Biochemist: The target is the serine/threonine-protein kinase RsbW from Microbacterium, or possibly one domain of it: MNTPSQPSPAEHVAAIRCPPDSVEDAHNFVEAVWEEHPDVVATDRMAMELVLSELVSNIIQNNPKRDVLCDVVVTVDNLELRLRTSDTGIAMIAKAGAGVMPEDTAESGRGLALIEMVTRSMDYRREQDRNVWLAVIDRSS

The starting design is a 66-residue minibinder: MSREEILERFFKALVEEYEEEKGNMPEEKRKEFEELIKLFDIAKRSGNIEELIDVIYDMFLILFGN

Predicted complex (target, then binder):
Amino acid sequence: MNTPSQPSPAEHVAAIRCPPDSVEDAHNFVEAVWEEHPDVVATDRMAMELVLSELVSNIIQNNPKRDVLCDVVVTVDNLELRLRTSDTGIAMIAKAGAGVMPEDTAESGRGLALIEMVTRSMDYRREQDRNVWLAVIDRSS
Amino acid sequence: MSREEILERFFKALVEEYEEEKGNMPEEKRKEFEELIKLFDIAKRSGNIEELIDVIYDMFLILFGN
Repeated sequence: MNTPSQPSPAEHVAAIRCPPDSVEDAHNFVEAVWEEHPDVVATDRMAMELVLSELVSNIIQNNPKRDVLCDVVVTVDNLELRLRTSDTGIAMIAKAGAGVMPEDTAESGRGLALIEMVTRSMDYRREQDRNVWLAVIDRSS
Repeated sequence: MSREEILERFFKALVEEYEEEKGNMPEEKRKEFEELIKLFDIAKRSGNIEELIDVIYDMFLILFGN
């Protein structure tokens, strides 16, 4: 009955409530994740933090008069990092079009391109009144 | 952590990678990267977030885009 023992990806879970939580609270969570995975190289860490920052910023900006709960799951594997977010905000497809991350203000025009460059994939889905994002980053080492 | 602080940490990580790889880089790319280091500092002093992102994009492309 026991599943054979094998290394599993480590999952780290947080709930971020906006308000009063912010992008800073999301980054504090991820900093704690890196403490448990000292072998993740700095550029991979920063790629994850950039993606998370943009996702949380967009949630806050798109829901200025609404409380939003965002569940964040970070998964660390030998070959990849995964970031899954699930938020109760308004549907992102209405603003961004299917399958693309909404652009921030004009000042982040290159931000989306950088995110696409550092991720293997970035997927969006609307499920049961939640926006669900899945970002996958290949580890450099 | 602010967007500027996140970008600055990414910048520092890219510079560390560059220092490890610069001996294997063509001289043209090394000079281009080092010019981007200077541009990052200028953009940071002026608070120009869009320019910070543009510089980081180009630095990343030099190191990982080929």

How does it sit on the target?

Structural biologist: Every structure and binding effect here is predicted rather than measured. The binder lays its first and third helices against a helical face of RsbW. On helix 1, Phe10 nestles among the target's Met46, Leu50, Leu114 and Val118, while Arg9 forms salt bridges with its Glu31 and Glu49. On helix 3, Ile53, Ile56, Tyr57, Phe60 and Leu61 cover the target's stretch from Arg110 to Val118, and Asp54 pairs with that arginine.

Biochemist: Would Y57F be a step backward for this binder?

Structural biologist: Yes, predicted binding worsens. The binder's Tyr57 lies against the target's Arg110, Ala113, Leu114 and Met117, but with phenylalanine the binder cannot be placed reliably. Only the hydroxyl is removed, so it seems to matter, although no hydrogen bond to the target explains why. The starting design remains the running best.

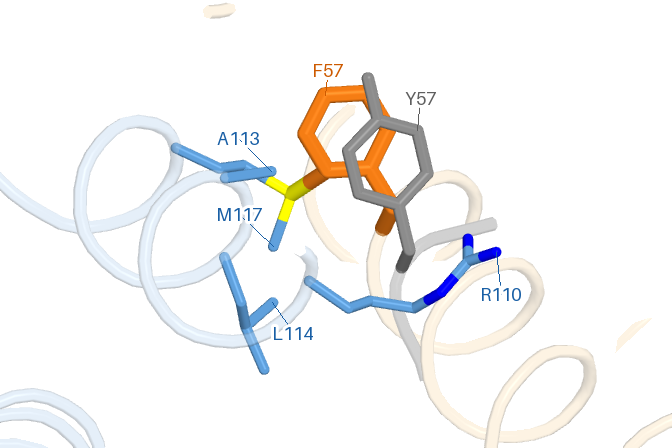
Y57F, with the old side chain gray, the new one orange, and the target's Arg110, Ala113, Leu114 and Met117 blue. Dashes in these pictures mark polar contacts in a single prediction; the text follows the consensus of the predictions, so the two can differ.

Biochemist: Would F10D disrupt binding to the target?

Structural biologist: Yes, binding is predicted to suffer, and the mutation is dropped. The binder's Phe10 fills a hydrophobic patch, whereas the aspartate design finds no convincing fit. A short, charged side chain probably leaves a gap there and is costly to pull out of water.

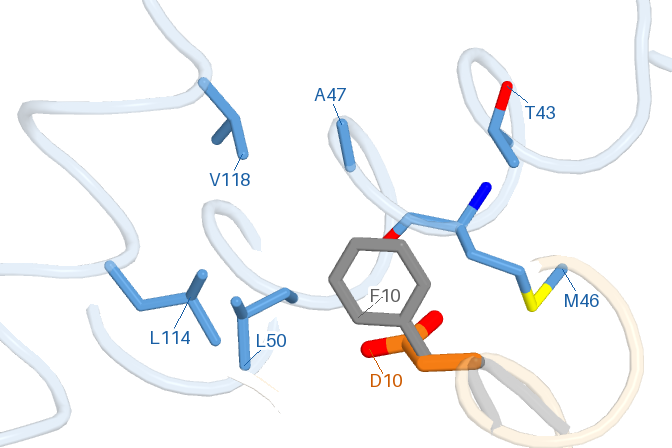
F10D, laid onto the earlier design's pose, among the target's Met46, Leu50, Leu114 and Val118.

Biochemist: Does M1H improve complementarity at the interface?

Structural biologist: No, predicted binding is essentially unchanged. Met1, in the binder's opening loop, rests against the target's His27. Histidine keeps that contact and adds a hydrogen bond, while the target's Arg110 trades its contact with the binder's Tyr57 for a salt bridge to the binder's Glu50. Competition from water may limit what these polar contacts are worth. Met1 stays.

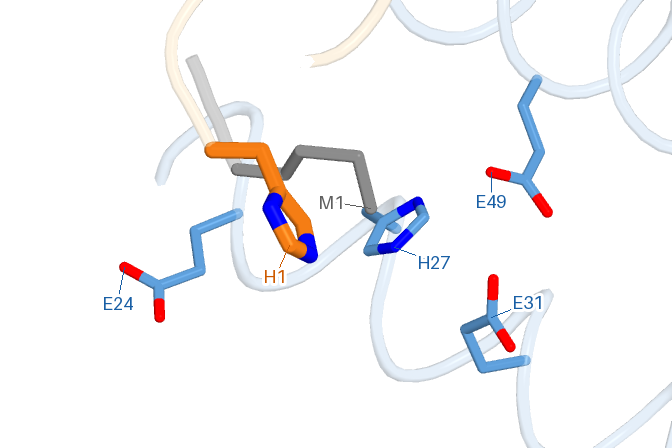
M1H near the target's Glu24, His27, Glu31 and Glu49.

Biochemist: Is R9I together with Y57L favourable or unfavourable for binding?

Structural biologist: Unfavourable, by prediction, and neither is kept. Isoleucine cannot make the salt bridges of the binder's Arg9, and leucine lacks the broad ring of its Tyr57. No dependable bound arrangement emerges, and either mutation could be responsible.

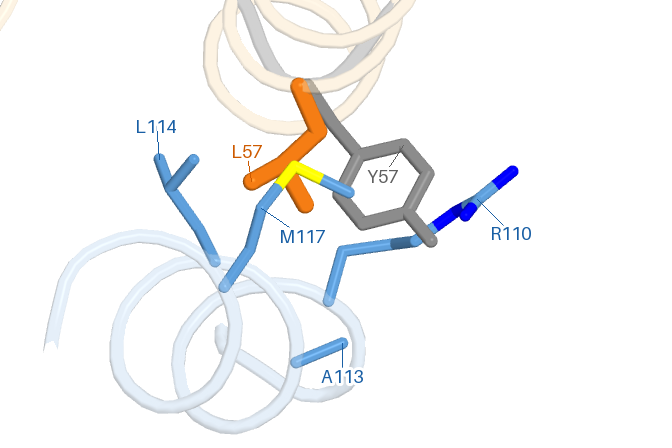
Y57L, laid onto the earlier design's pose, beside the target's Arg110, Ala113, Leu114 and Met117.

Biochemist: Would the L61D design bind more weakly than the running best, or more strongly?

Structural biologist: Probably neither; the predictions are roughly equal. The binder's Leu61 touches the target's Met117, while aspartate finds no lasting partner. Elsewhere, the binder's Ile6 reaches the target's Leu50, and its Tyr57 loses the target's Arg110 and Leu114. Tolerance of a charge suggests that position 61 is peripheral, but leucine stays.

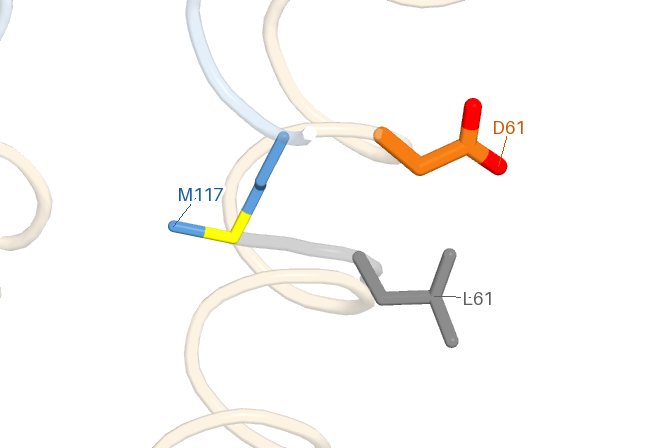
L61D beside the target's Met117.

Biochemist: What is the expected outcome of M1L with L14W, relative to the running best?

Structural biologist: Binding is likely impaired, so both are dropped. Beforehand, the binder's Met1 meets the target's His27, and its Leu14, on helix 1, grazes the target's Thr43. The new contacts are uncertain. Tryptophan may be too bulky there, but its effect is not isolated.

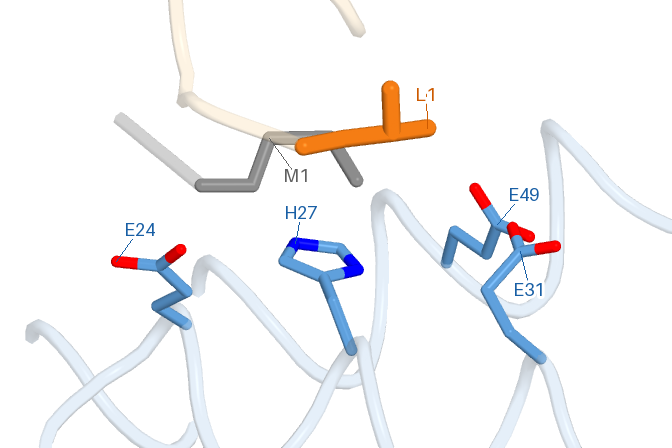
M1L near the target's Glu24, His27, Glu31 and Glu49.

Biochemist: Would D58P with F64L be a step backward?

Structural biologist: Yes, computed binding worsens, and the pair is set aside. On the binder's helix 3, Asp58 only brushes the target's Arg110, as Phe64 does its Thr43. The mutant's placement is unresolved. Proline lacks the backbone hydrogen that a helix needs and could distort this one, though the smaller side chain at 64 may also contribute.

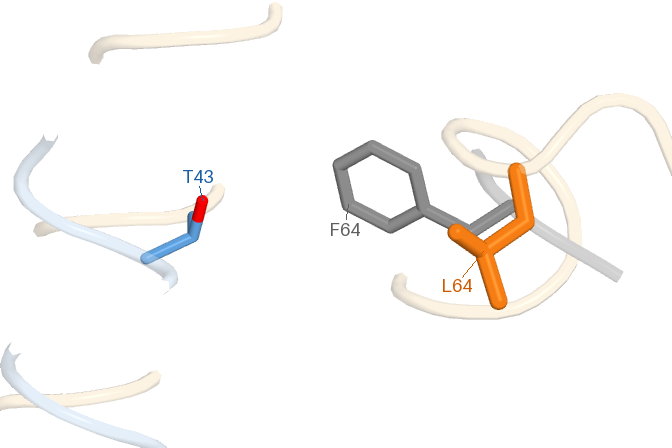
F64L beside the target's Thr43.

Biochemist: Would D41E disrupt binding?

Structural biologist: No, predicted binding looks undisturbed. Asp41 sits on the binder's helix 2 without a persistent target contact, and glutamate preserves its charge. That fits a neutral result, although this design's position on the target is uncertain. Asp41 stays.

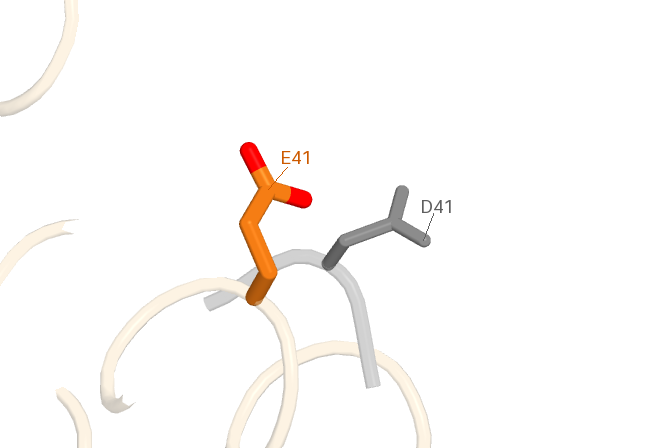
D41E, with no target residue close enough to be drawn.

Biochemist: Does A13L improve complementarity with the target?

Structural biologist: No, modelled binding is about the same. Ala13, on the binder's helix 1, touches the target's Ala42 and Thr43, whereas leucine touches Thr43 and Met46. The binder's Arg3 also reaches the target's Ser57, but its Arg9 loses the bridge to the target's Glu31. Gains and losses may cancel, and alanine is retained.

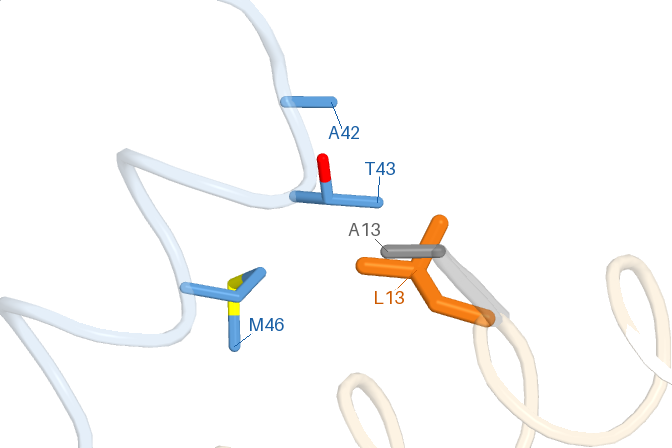
A13L beside the target's Ala42, Thr43 and Met46.

Biochemist: Is R3Q with Y57T favourable or unfavourable?

Structural biologist: Unfavourable in the prediction, so neither carries forward. Arg3, on the binder's helix 1, skims the target's Ser53, Glu54 and Glu107, and glutamine removes its charge. At 57, threonine is much shorter than tyrosine and less suited to a helix. Either loss could matter, and there is no trustworthy complex to inspect.

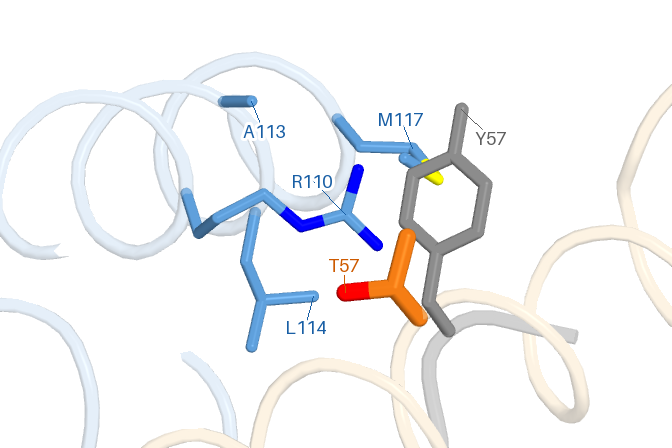
Y57T beside the target's Arg110, Ala113, Leu114 and Met117.

Biochemist: Would L14N make binding weaker or stronger?

Structural biologist: Weaker, the prediction says, leaving the starting design as the running best. The binder's Leu14 hardly reaches the target's Thr43, and the asparagine design has no clear docking position, so contacts explain little. Perhaps leucine supports the binder's own fold better than a polar residue that forms helices poorly.

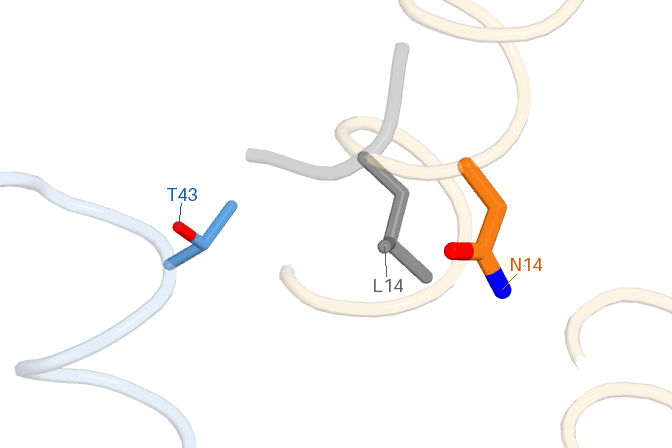
L14N beside the target's Thr43.

Biochemist: What binding outcome is expected for E50V?

Structural biologist: Likely a large improvement over the running best. Glu50, on the binder's helix 3, makes only glancing contact with the target's Glu107, another negative charge. Valine settles against the target's Ala106, Glu107 and Arg110. The binder's Ile6, Phe10 and Ile49 also gain the target's Leu50, Ala47 and Glu107, respectively, though its Tyr57 loses Arg110. Replacing charge repulsion with a compact nonpolar surface plausibly lets both helices seat better. This design becomes the running best.

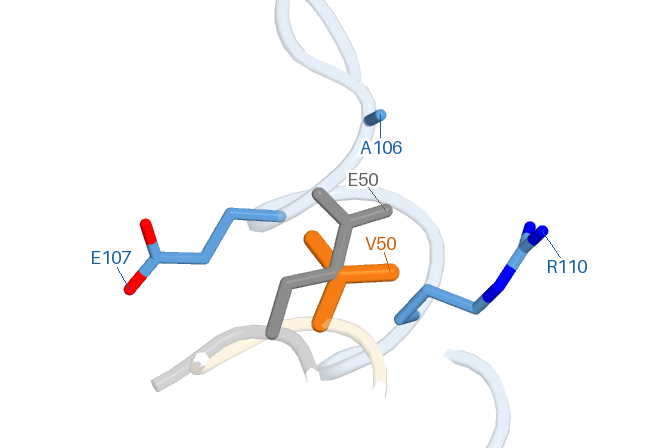
E50V beside the target's Ala106, Glu107 and Arg110.

Biochemist: Would adding R9E and L61I be a step backward?

Structural biologist: Yes, predicted binding worsens sharply, and both are discarded. In the running best, Arg9 bridges to the target's Glu31 and Glu49, hydrogen-bonds to its His27 and leans on its Met46. The mutant cannot be positioned with confidence. Glutamate would probably repel those acids, but isoleucine at 61 may also disturb the contact with the target's Met117.

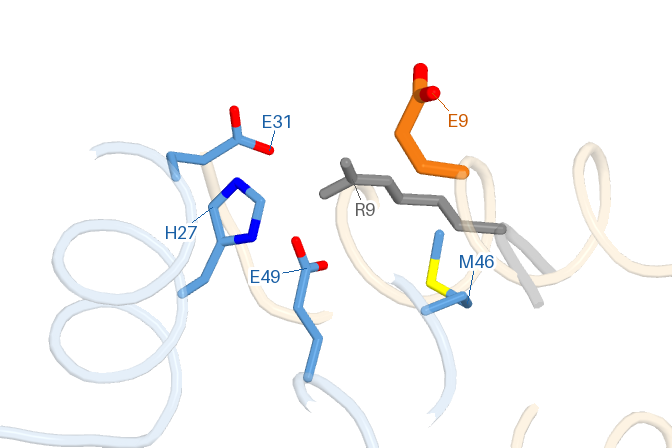
R9E among the target's His27, Glu31, Met46 and Glu49.

Biochemist: Would L7R disrupt binding to the target?

Structural biologist: Yes, the predicted disruption is severe. Leu7, on the binder's helix 1, just grazes the target's Leu114, while arginine forms salt bridges with its Glu54 and Glu107. The binder's Arg3 and Ile6 gain contacts too, but its Ala13, Val50 and Ile53 lose the target's Ala42, Glu107 and Gly111, respectively. The new bridges apparently fail to repay the disturbed packing, so Leu7 stays.

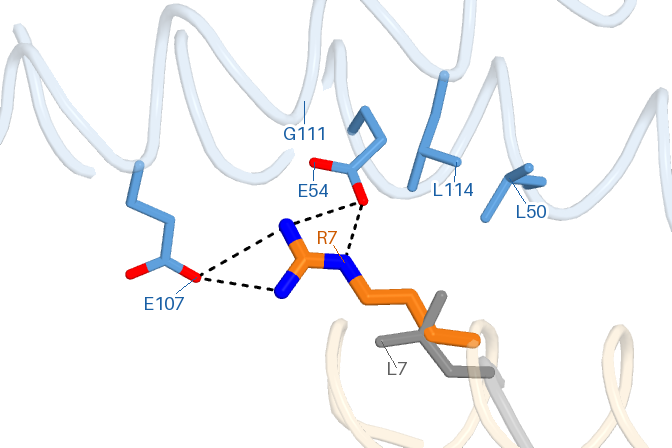
L7R among the target's Leu50, Glu54, Glu107, Gly111 and Leu114.

Biochemist: Does D54N improve complementarity?

Structural biologist: No, computed binding is far worse. The binder's Asp54 forms a salt bridge with the target's Arg110, which asparagine scarcely contacts. The binder's Ile49 and Val50 also lose the target's Glu107, and its Leu61 loses the target's Met117. Asparagine is similar in size but neutral, suggesting that the charge helps hold helix 3 in place. Asp54 is kept.

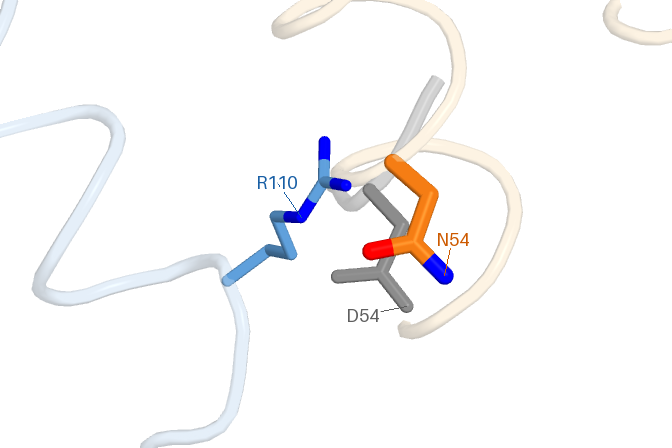
D54N beside the target's Arg110.

Biochemist: Is I6V with F60A favourable or unfavourable?

Structural biologist: Strongly unfavourable, as modelled, and neither is retained. Ile6, on the binder's helix 1, meets the target's Leu50, while Phe60, on helix 3, covers the target's Met117 and Val118. No reliable fit appears afterward. Both mutations trim hydrophobic surface, probably loosening the packing, but their effects cannot be separated.

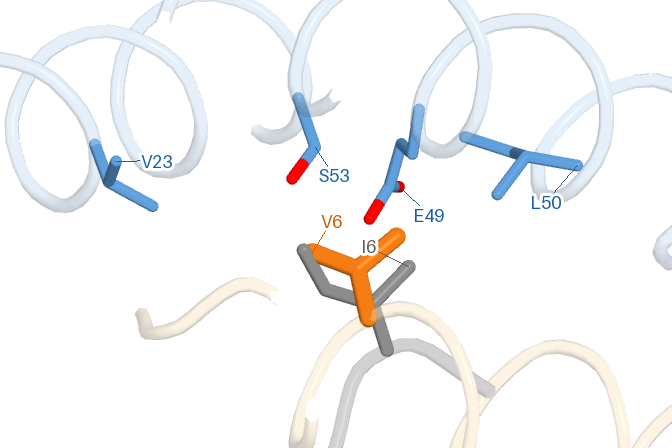
I6V near the target's Val23, Glu49, Leu50 and Ser53.

Biochemist: Would the I6L design bind more weakly than the running best, or more strongly?

Structural biologist: More strongly, according to the prediction. Where the binder's Ile6 contacts the target's Leu50, leucine also reaches Met46 and Glu49. The side chains are the same size, so branching farther from the backbone seems to suit this surface. I6L joins E50V in the running best.

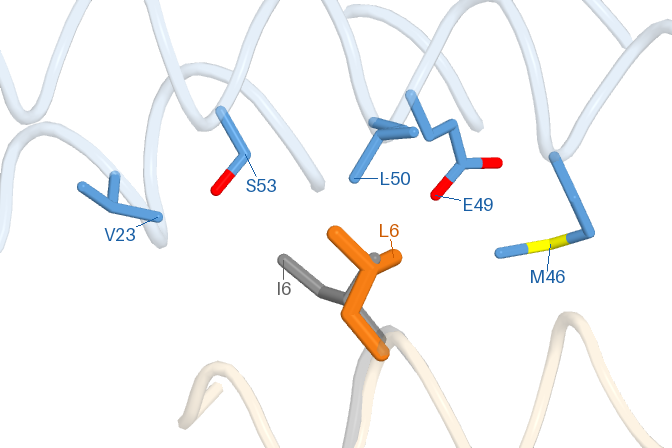
I6L near the target's Val23, Met46, Glu49, Leu50 and Ser53.

Biochemist: What is the expected outcome of I53M with F60Y?

Structural biologist: Binding is likely improved, and both enter the running best. On the binder's helix 3, Ile53 touches the target's Arg110, Gly111 and Leu114, and methionine keeps Arg110 and Leu114. Tyrosine at 60 covers the target's Met117 and Val118, as phenylalanine does. The binder's Phe10 loses Val118, and its Leu61 loses Met117. These contacts do not explain the gain, and neither mutation can be credited alone.

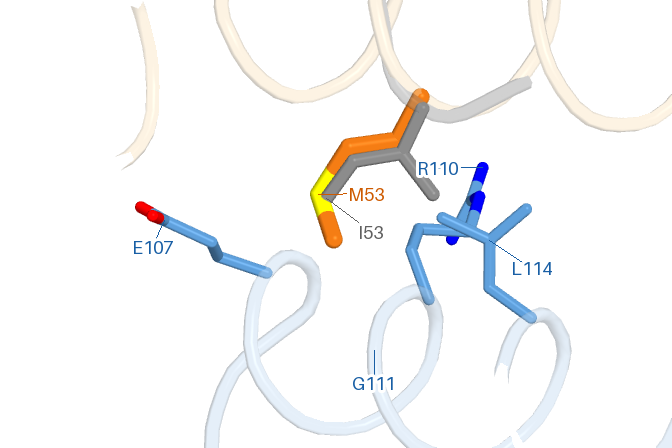
I53M beside the target's Glu107, Arg110, Gly111 and Leu114.

Biochemist: Which design is best overall?

Structural biologist: The one carrying I6L, E50V, I53M and F60Y, which is predicted to bind far better than the start: MSREELLERFFKALVEEYEEEKGNMPEEKRKEFEELIKLFDIAKRSGNIVELMDVIYDMYLILFGN

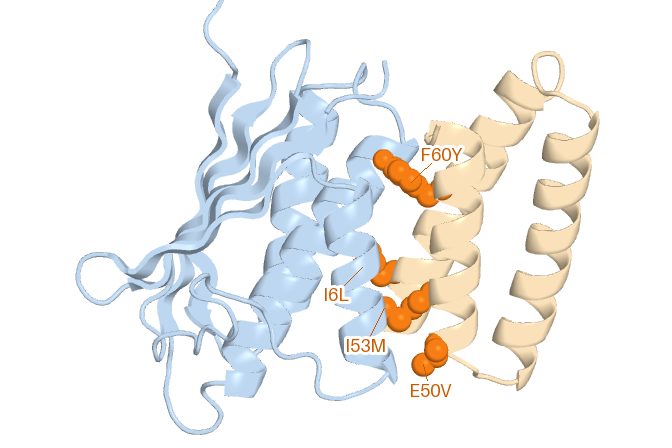
The final complex, with the target pale blue, the binder pale orange, and the side chains that differ from the start as orange spheres.

Biochemist: So what does this target want from a binder?

Structural biologist: The predictions favour a hydrophobic face across two helices, flanked by matched charges. On the binder's helix 1, that means leucine at 6 and phenylalanine at 10 against the target's surface from Met46 to Leu50. On helix 3, it means compact, nonpolar valine at 50 beside the target's Glu107, and tyrosine at 57 over its Ala113, Leu114 and Met117. Methionine at 53 and tyrosine at 60 are favoured as a pair. For charge, the predictions support the binder's Asp54 opposite the target's Arg110 and, less directly, its Arg9 opposite the target's Glu31 and Glu49.

They argue against an acid at binder position 10 or 50, arginine at 7, asparagine at 14 or 54, and even phenylalanine at 57. Proline within helix 3 and smaller side chains at 6 and 60 look risky, though that evidence comes from paired mutations. An added salt bridge appears to be a poor trade when it unsettles the surrounding packing.